# A minibinder for a DUF4251 domain-containing protein

A phenylalanine sits in a loop at the middle of this site, with a greasy helix on one side and strands bearing both hydrophobic and charged side chains on the other. The target is a DUF4251 domain-containing protein from Weeksellaceae, and the binder is a 64-residue minibinder with four helices. Every structure and every effect on binding described here is computed, not measured.

Target sequence: MNYFKHLFSLLFIFVAFNLFGQDFHTANIKVDYEQETGTLNISARTFTPHLEKAVGSDVGNKSGFENKLKAYVNDNVDVKINGKSLGTSYYGYQVNDKSTRIFFKYENISDINSIEVKASLLTDIFTDQQNIVTFDIKNKKNTIVLTNKNTVAKMSL

Starting binder: MQEILDAYLEDPKPFIKEAIEVVREELGIYDEEDIQDVLVKFFYFNFPELFREFVIEYYKYKSQ

In silico complex, binder last:
């Protein structure tokens, strides 16, 4: 019998009930390079209420939300590839249940030898915000946790 | 709680494998991002000193 599994299950369930409704300040940023098409895709998954607070608009106010979202991400997302800054290439967003994904797309990327992703999203409203950046580039994967003290994730290839 | 911490510190990979199964089997949560959020939140509140390391180990496990 696996006593660890049973003890873990009981304690985990108890703690999960005590954490229900507790807010935590994280976002997930995936950086994926499609080498065959020369496309770099970035998606940032945020909790919708956090993004609404940072942007200053309800996602239901579609006419105003996206304009404010574009301005917000322009200040908080930047990409440098092979030493060249490419800025914020906003592509769109999608609201799914409790989260909102923000998409960025960079085209005509012939090769990547180094990449730097600035992702200071939500660090302006939460001092304890932790942005989890996951790179998947040319079969190399890496994960870096960003804070308001370190907003740039770097990877060499 | 110490028993959970000791199991993680001994070997993160089998710990993460079992933790994922507990979330599936005991909480009925099968969506990969929801499982991730449960486990990340658990470490965020209960073992904040290990949060960054746990996130890195979790994504290493998922990338195999």
């Amino acid at each position: 019998m696996n006593y660890f599994k049973h003890l873990f299950s009981l304690l985990f369930i108890f703690v999960a009930f005590n954490l229900f409704g507790q807010d935590f300040h994280t976002a997930n940023i995936k950086v994926d390079y499609e080498q065959e098409t020369g496309t770099l895709n970035i998606s940032a998954r945020t909790f919708t209420p956090h993004l609404e607070k940072a942007v200053g608009s309800d996602v239901g106010n579609k006419s105003g939300f996206e304009n404010k979202l574009k301005a917000y991400v322009n200040d908080n997302v930047d990409v440098k590839i092979n030493g060249k800054s490419l800025g914020t290439s906003y592509y769109g967003y999608q609201v799914n249940d409790k989260s909102t994904r923000i998409f960025f797309k960079y085209e005509n990327i012939s090769d990547i030898n180094s990449i730097e992703v600035k992702a200071s999203l939500l660090t302006d409203i939460f001092t304890d915000q932790q942005n989890i950046v996951t790179f998947d580039i040319k079969n190399k994967k890496n994960t870096i946790v960003l804070t308001n003290k370190n907003t740039v994730a770097k990877m060499s290839l | 709680m110490q028993e959970i911490l000791d199991a993680y510190l001994e070997d993160p990979k089998p710990f993460i494998k079992e933790a994922i199964e507990v979330v599936r089997e005991e909480l009925g949560i099968y969506d990969e991002e929801d499982i991730q959020d449960v486990l990340v939140k658990f470490f965020y509140f209960n073992f904040p000193e290990l949060f960054r390391e746990f996130v890195i180990e979790y994504y290493k496990y998922k990338s195999q």

All mutations are in the binder. Each mutant is made from, and compared with, the working design, which is the best one so far.

## The target's strands

What's the verdict on Y59F? Tyr59, in binder helix 4, hydrogen-bonds to target Asn28 and rests against Ile132, Thr134 and Thr143.

Prediction: Favourable, with improved binding. Phe59 gives up the hydrogen bond and the Thr134 contact but stays against Ile132 and Thr143. The hydroxyl may cost more to strip of water than its bond repays. Y59F joins the working design.

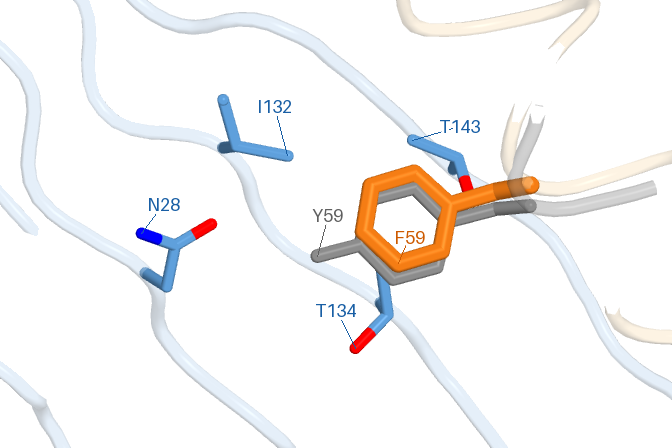
Y59F near target Asn28, Ile132, Thr134 and Thr143, with the old side chain gray, the new one orange and target residues blue. These views use one predicted model apiece and draw its polar contacts as dashes; the text goes by what most predictions agree on, which may be fewer bonds.

What happens to binding when the binder carries R52W? Arg52, also in helix 4, lies against target Val145.

Prediction: Binding probably deteriorates. Trp52 keeps that contact and adds a hydrogen bond to target Gln130, but the distant contact between binder Ala7 and target Phe4 disappears. The bulky ring may shift the binder's seating. Arg52 stays.

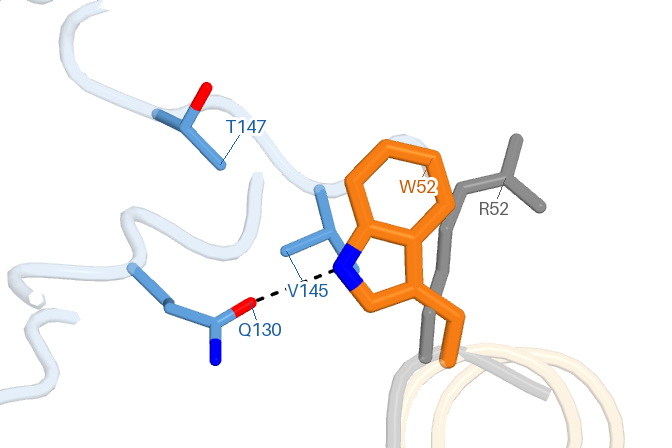
R52W near target Gln130, Val145 and Thr147.

Does the binder bind better with E33Y and F51L? Glu33, in helix 3, forms salt bridges with target Arg45 and Arg101, while Phe51, in helix 4, touches target Gln130.

Prediction: No, far worse. Tyr33 lies against Asn28 and both arginines but cannot balance their charge, and Leu51 hardly reaches Gln130. Either loss could be responsible, and neither mutation is kept.

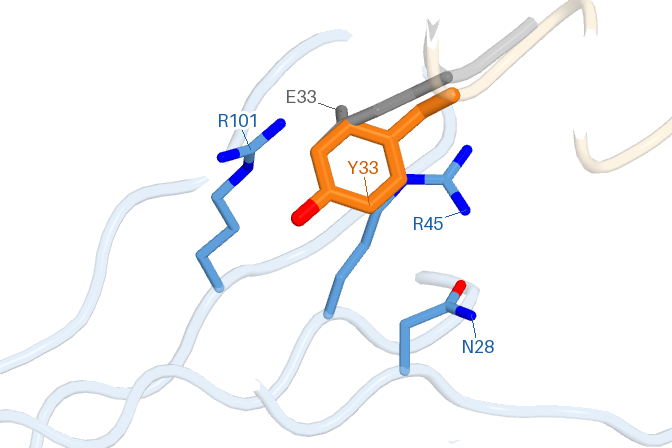
E33Y near target Asn28, Arg45 and Arg101.

Is binding enhanced by E33L with V55F? Glu33 pairs with the same target arginines, and Val55, in helix 4, nestles against target Ile132 and Val145.

Prediction: No, greatly diminished, and the model cannot place the binder reliably. Leucine offers the arginines no countercharge, and phenylalanine may be too large for the valine's space. The pair is discarded.

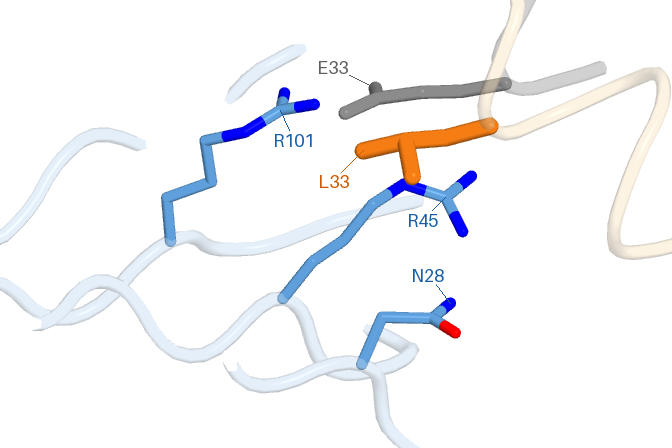
E33L near target Asn28, Arg45 and Arg101.

## Around the target's loop and helix

What's the verdict on K41R with F45E? Both positions are in helix 3 and touch target Leu19, Gln22 and Phe24. Lys41 also hydrogen-bonds to the backbone of Leu19 and Gln22.

Prediction: Neutral, with binding about unchanged. Arg41 keeps only Phe24, and Glu45 just grazes target Val15. Binder helix 2 gains contacts with target Ser9 and Phe12, which may offset the losses. The working design stands.

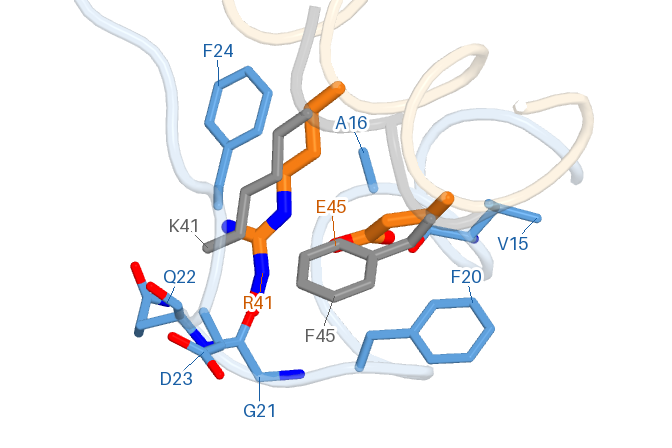
K41R and F45E near target Val15, Gln22, Asp23 and Phe24.

What happens to binding with D37K and F42Y? In helix 3, Asp37 forms a salt bridge with target Arg45, and Phe42 leans on target Phe12 and Val15.

Prediction: Binding probably deteriorates sharply, and no dependable complex emerges. Lysine would face a like charge, and tyrosine would bring a hydroxyl to a greasy surface. Their effects cannot be separated, and both are dropped.

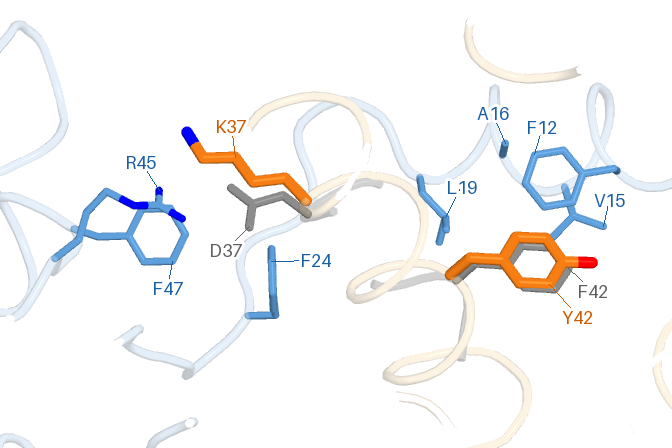
D37K and F42Y near target Phe12, Val15, Phe24 and Arg45.

Does the binder bind better with F15I and E18F? In helix 2, Phe15 touches target Phe8, and Glu18 forms a salt bridge with target Lys5 in the working design.

Prediction: No, worse. Ile15 only brushes target Phe4, while Phe18 lies against Lys5 and Phe8. Binder Ala7 also loses Phe4. The new ring contact apparently fails to make up for the lost salt bridge and packing, so neither mutation is kept.

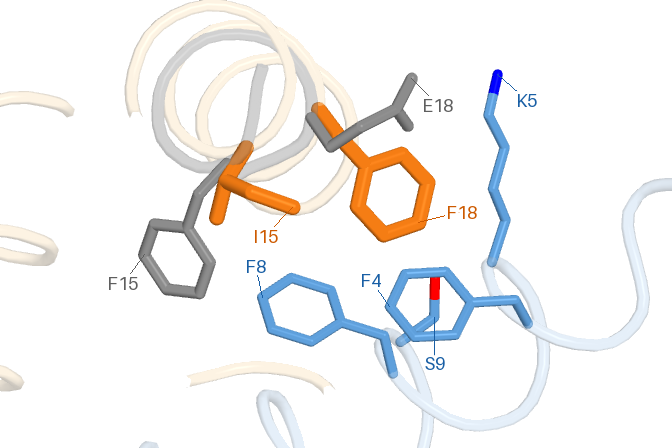
F15I and E18F near target Phe4, Lys5, Phe8 and Ser9.

Is binding enhanced by D37V alone? Asp37 is a salt-bridge partner of target Arg45.

Prediction: No, diminished. Val37 touches target Phe24 and Phe47, and binder Asp34 picks up a salt bridge to Arg45. Even so, hydrophobic contact seems a poor exchange for an acid at this position, and Asp37 stays.

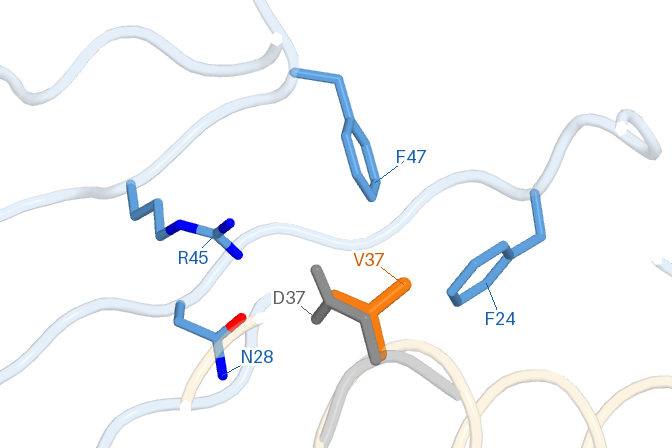
D37V near target Phe24, Asn28, Arg45 and Phe47.

What's the verdict on K41L with F59S? Lys41 bonds to the backbone of target Leu19 and Gln22, and Phe59 covers target Ile132 and Thr143.

Prediction: Strongly unfavourable, with much weaker binding and no trustworthy placement. Leucine's side chain cannot donate hydrogen bonds, and serine is too small to replace a ring, so two separate anchors may be lost together. The mutant is set aside.

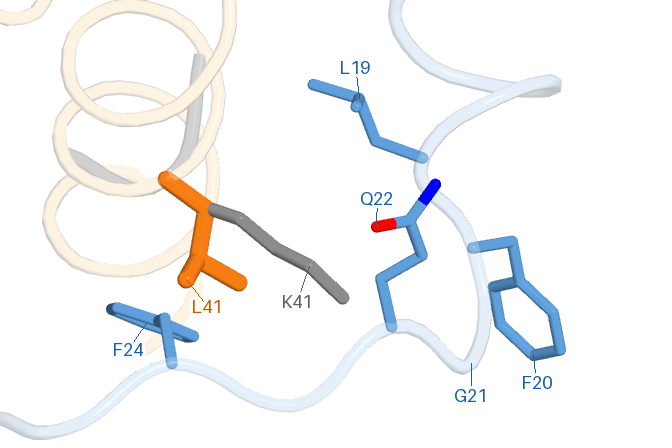
K41L, laid onto the earlier design's pose, near target Leu19, Gln22 and Phe24.

What happens to binding with Y44F and F45N? In helix 3, Tyr44 touches target Phe24 and hydrogen-bonds to Asp128. Phe45 lies across target Leu19, Gln22 and Phe24.

Prediction: Binding probably improves. Phe44 loses the hydrogen bond but settles against target Phe24, His25, Thr26 and Asp128. Asn45 hydrogen-bonds to Gln22 and the backbone of Asp23, and binder Asp37 now reaches Phe24 and Phe47. Closer ring packing and a polar partner for the loop may both help, though neither is tested alone here. Both join the working design.

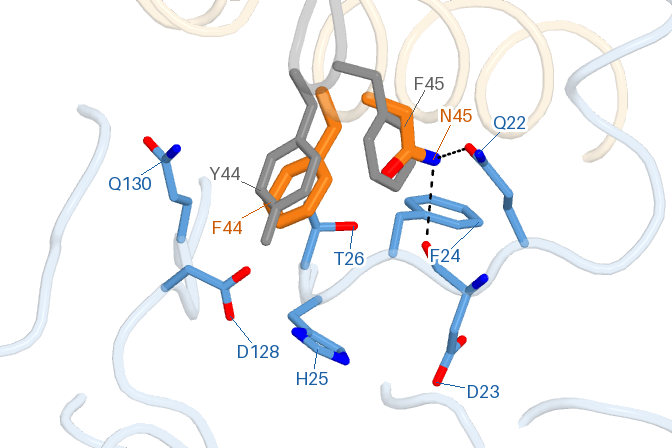
Y44F and F45N near target Gln22, Asp23, Phe24, His25, Thr26 and Asp128.

Does the binder bind better with K41Q and F44Y? Lys41 holds the backbone of target Leu19 and Gln22, and Phe44 contacts target Phe24, His25, Thr26 and Asp128.

Prediction: No, far worse. Gln41 bonds to the backbone of target Asn18 instead and touches Val15 and Phe24. Tyr44 regains its bond to Asp128 but loses His25, and binder Asn45 loses its bond to Asp23. Together the mutations appear to loosen the hold on the loop, and both are rejected.

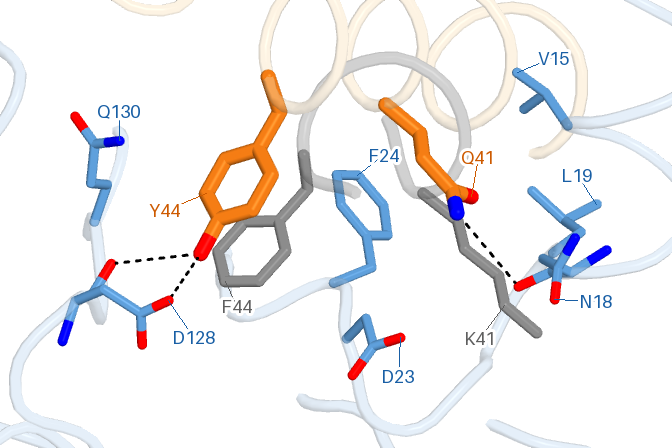
K41Q and F44Y near target Val15, Asn18, Leu19, Phe24 and Asp128.

Is binding enhanced by N45E? Binder Asn45 hydrogen-bonds to target Gln22 and the backbone of Asp23.

Prediction: No, diminished. Glu45 scarcely meets Gln22, and binder Lys41 loses its bond to target Leu19. Glutamate lacks the amide's hydrogen-bond donor and brings negative charge near Asp23. It also made little contact when paired with K41R, where it replaced phenylalanine and had no such bonds to lose. Asn45 stays.

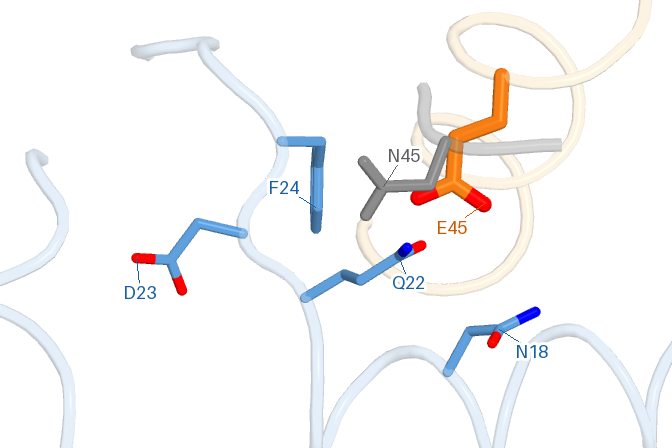
N45E near target Asn18, Gln22, Asp23 and Phe24.

## Across the strand and helix faces

What's the verdict on F59E? Phe59 rests on target Ile132 and Thr143.

Prediction: Strongly unfavourable, with much weaker binding and an uncertain binding mode. Glutamate removes the ring and would put a charge against a largely nonpolar patch. Together with the tyrosine and serine results, this suggests a preference for a large hydrophobic side chain. Phe59 stays.

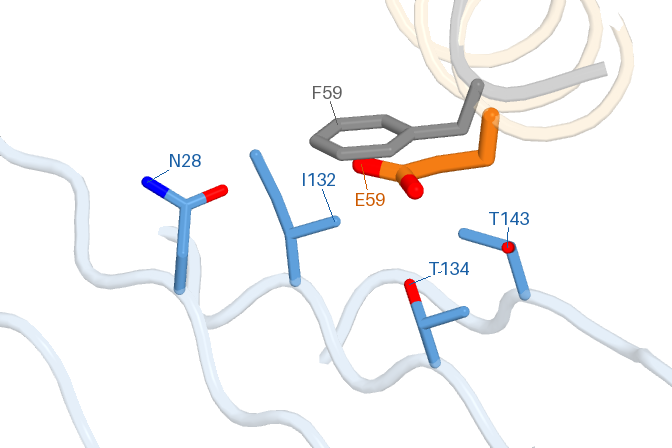
F59E near target Asn28, Ile132, Thr134 and Thr143.

What happens to binding with I4R and E33S? Binder Ile4, in helix 1, touches target Leu7, and Glu33 bridges target Arg45 and Arg101.

Prediction: Binding probably deteriorates severely, and the binder finds no convincing position. Serine is short and uncharged, so it cannot replace the salt bridges, while arginine seems ill suited to a greasy helix. Neither is adopted.

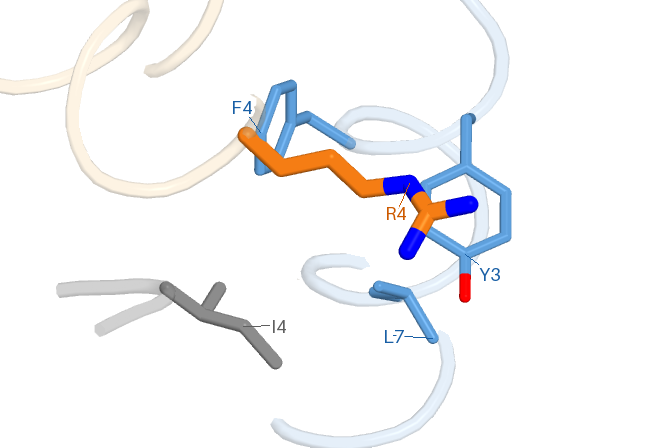
I4R, laid onto the earlier design's pose, near target Tyr3, Phe4 and Leu7.

Does the binder bind better with L39R and K41E? Leu39, in helix 3, now only skims target Phe12, while Lys41 bonds to the backbone of target Leu19 and Gln22.

Prediction: No, far worse, with no reliable model of the complex. Glutamate cannot donate hydrogen bonds to backbone carbonyls as lysine does, and Arg39 might disturb the binder's own packing. Both are discarded.

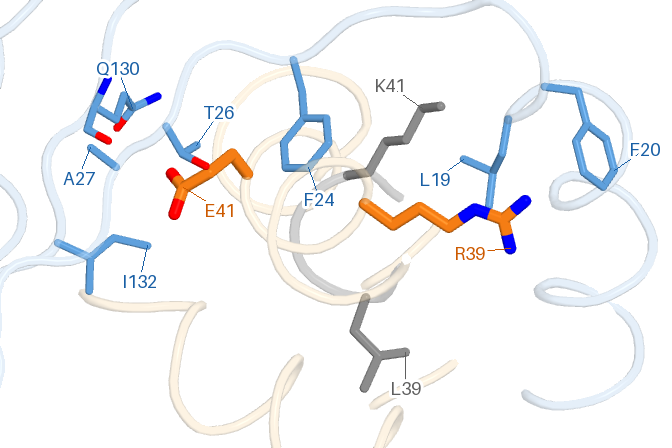
L39R and K41E, laid onto the earlier design's pose, near target Leu19, Phe24, Thr26 and Ile132.

Is binding enhanced by E26D? Binder Glu26, in helix 2, makes only glancing contact with target Ile13.

Prediction: No, essentially unaltered. The shorter Asp26 has no lasting contact with the target, and the contacts of binder Lys41 with Leu19 and binder Ser63 with Lys141 lapse. The position seems peripheral, and Glu26 is retained.

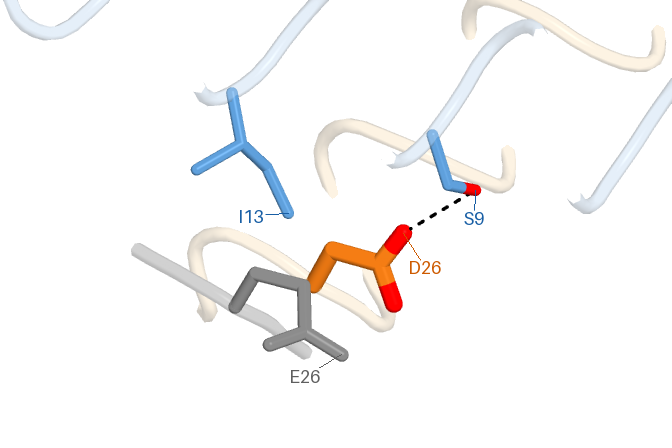
E26D near target Ser9 and Ile13.

What's the verdict on F15G? Binder Phe15 leans on target Phe8.

Prediction: Neutral, with binding about the same. Gly15 hardly touches target Phe4, but binder Ile4 and Glu18 both gain contact with it, perhaps compensating. The ring looks dispensable, which hints that E18F caused the earlier decline alongside F15I, without proving it. Phe15 remains.

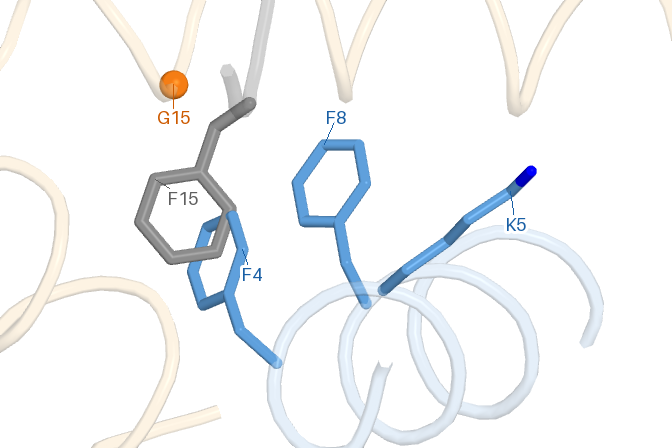
F15G near target Phe4, Lys5 and Phe8.

What happens to binding with E33Q and F51W? Glu33 pairs with target Arg45 and Arg101, and Phe51 sits against target Thr26 and Gln130.

Prediction: Binding probably deteriorates greatly, and the model settles on no credible arrangement. Glutamine keeps glutamate's shape without its charge, while tryptophan may crowd the strands. Either could explain the result, and neither is kept.

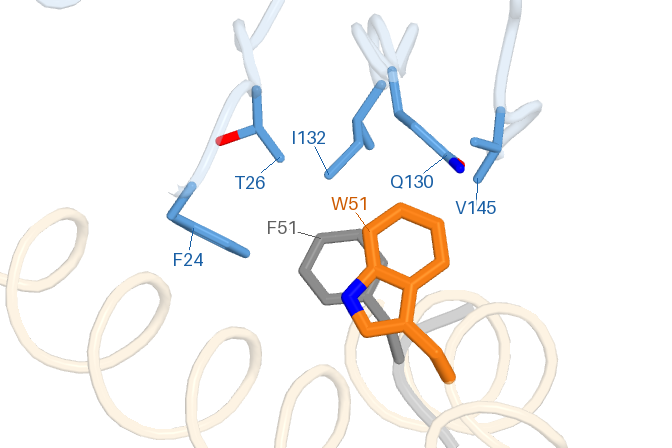
F51W near target Phe24, Thr26, Gln130, Ile132 and Val145.

## The whole interface

The best design carries Y44F, F45N and Y59F. It is predicted to bind far better than the starting binder, with a confidently modelled interface.

Final binder: MQEILDAYLEDPKPFIKEAIEVVREELGIYDEEDIQDVLVKFFFNNFPELFREFVIEYFKYKSQ

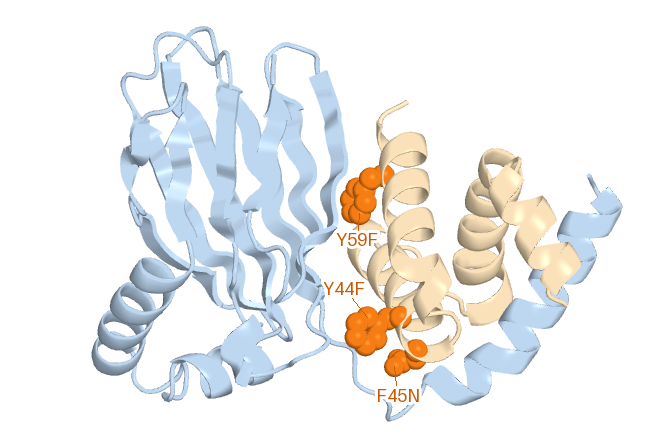
The final complex, with the target pale blue, the binder pale orange and the side chains that differ from the start as orange spheres.

On the target's strands, the predictions favor a plain aromatic ring at binder position 59, over Ile132 and Thr143. Phenylalanine does better than tyrosine and far better than glutamate. Nearby, they favor keeping Phe51, Arg52 and Val55, since every mutant with a larger ring at these positions fares worse, though only R52W is tested alone.

Facing target Arg45 and Arg101, they favor acids. Asp37 outperforms valine, and every mutant lacking Glu33 fares far worse, although each also carries a second mutation.

At the loop around target Phe24, they favor Phe44 for packing together with Asn45 for hydrogen bonds. Position 41 appears to need a long, positively charged donor: lysine reaches the backbone, and arginine is the only replacement seen in a mutant that holds level, though all replacements come in pairs.

Along the target's helix, the favored design keeps hydrophobic side chains such as Phe42 against Phe12 and Val15, while binder positions 15 and 26 show some tolerance. Overall, the predictions argue against removing the acids that face the arginines, putting charge on greasy patches, and assuming that an extra hydrogen bond always helps.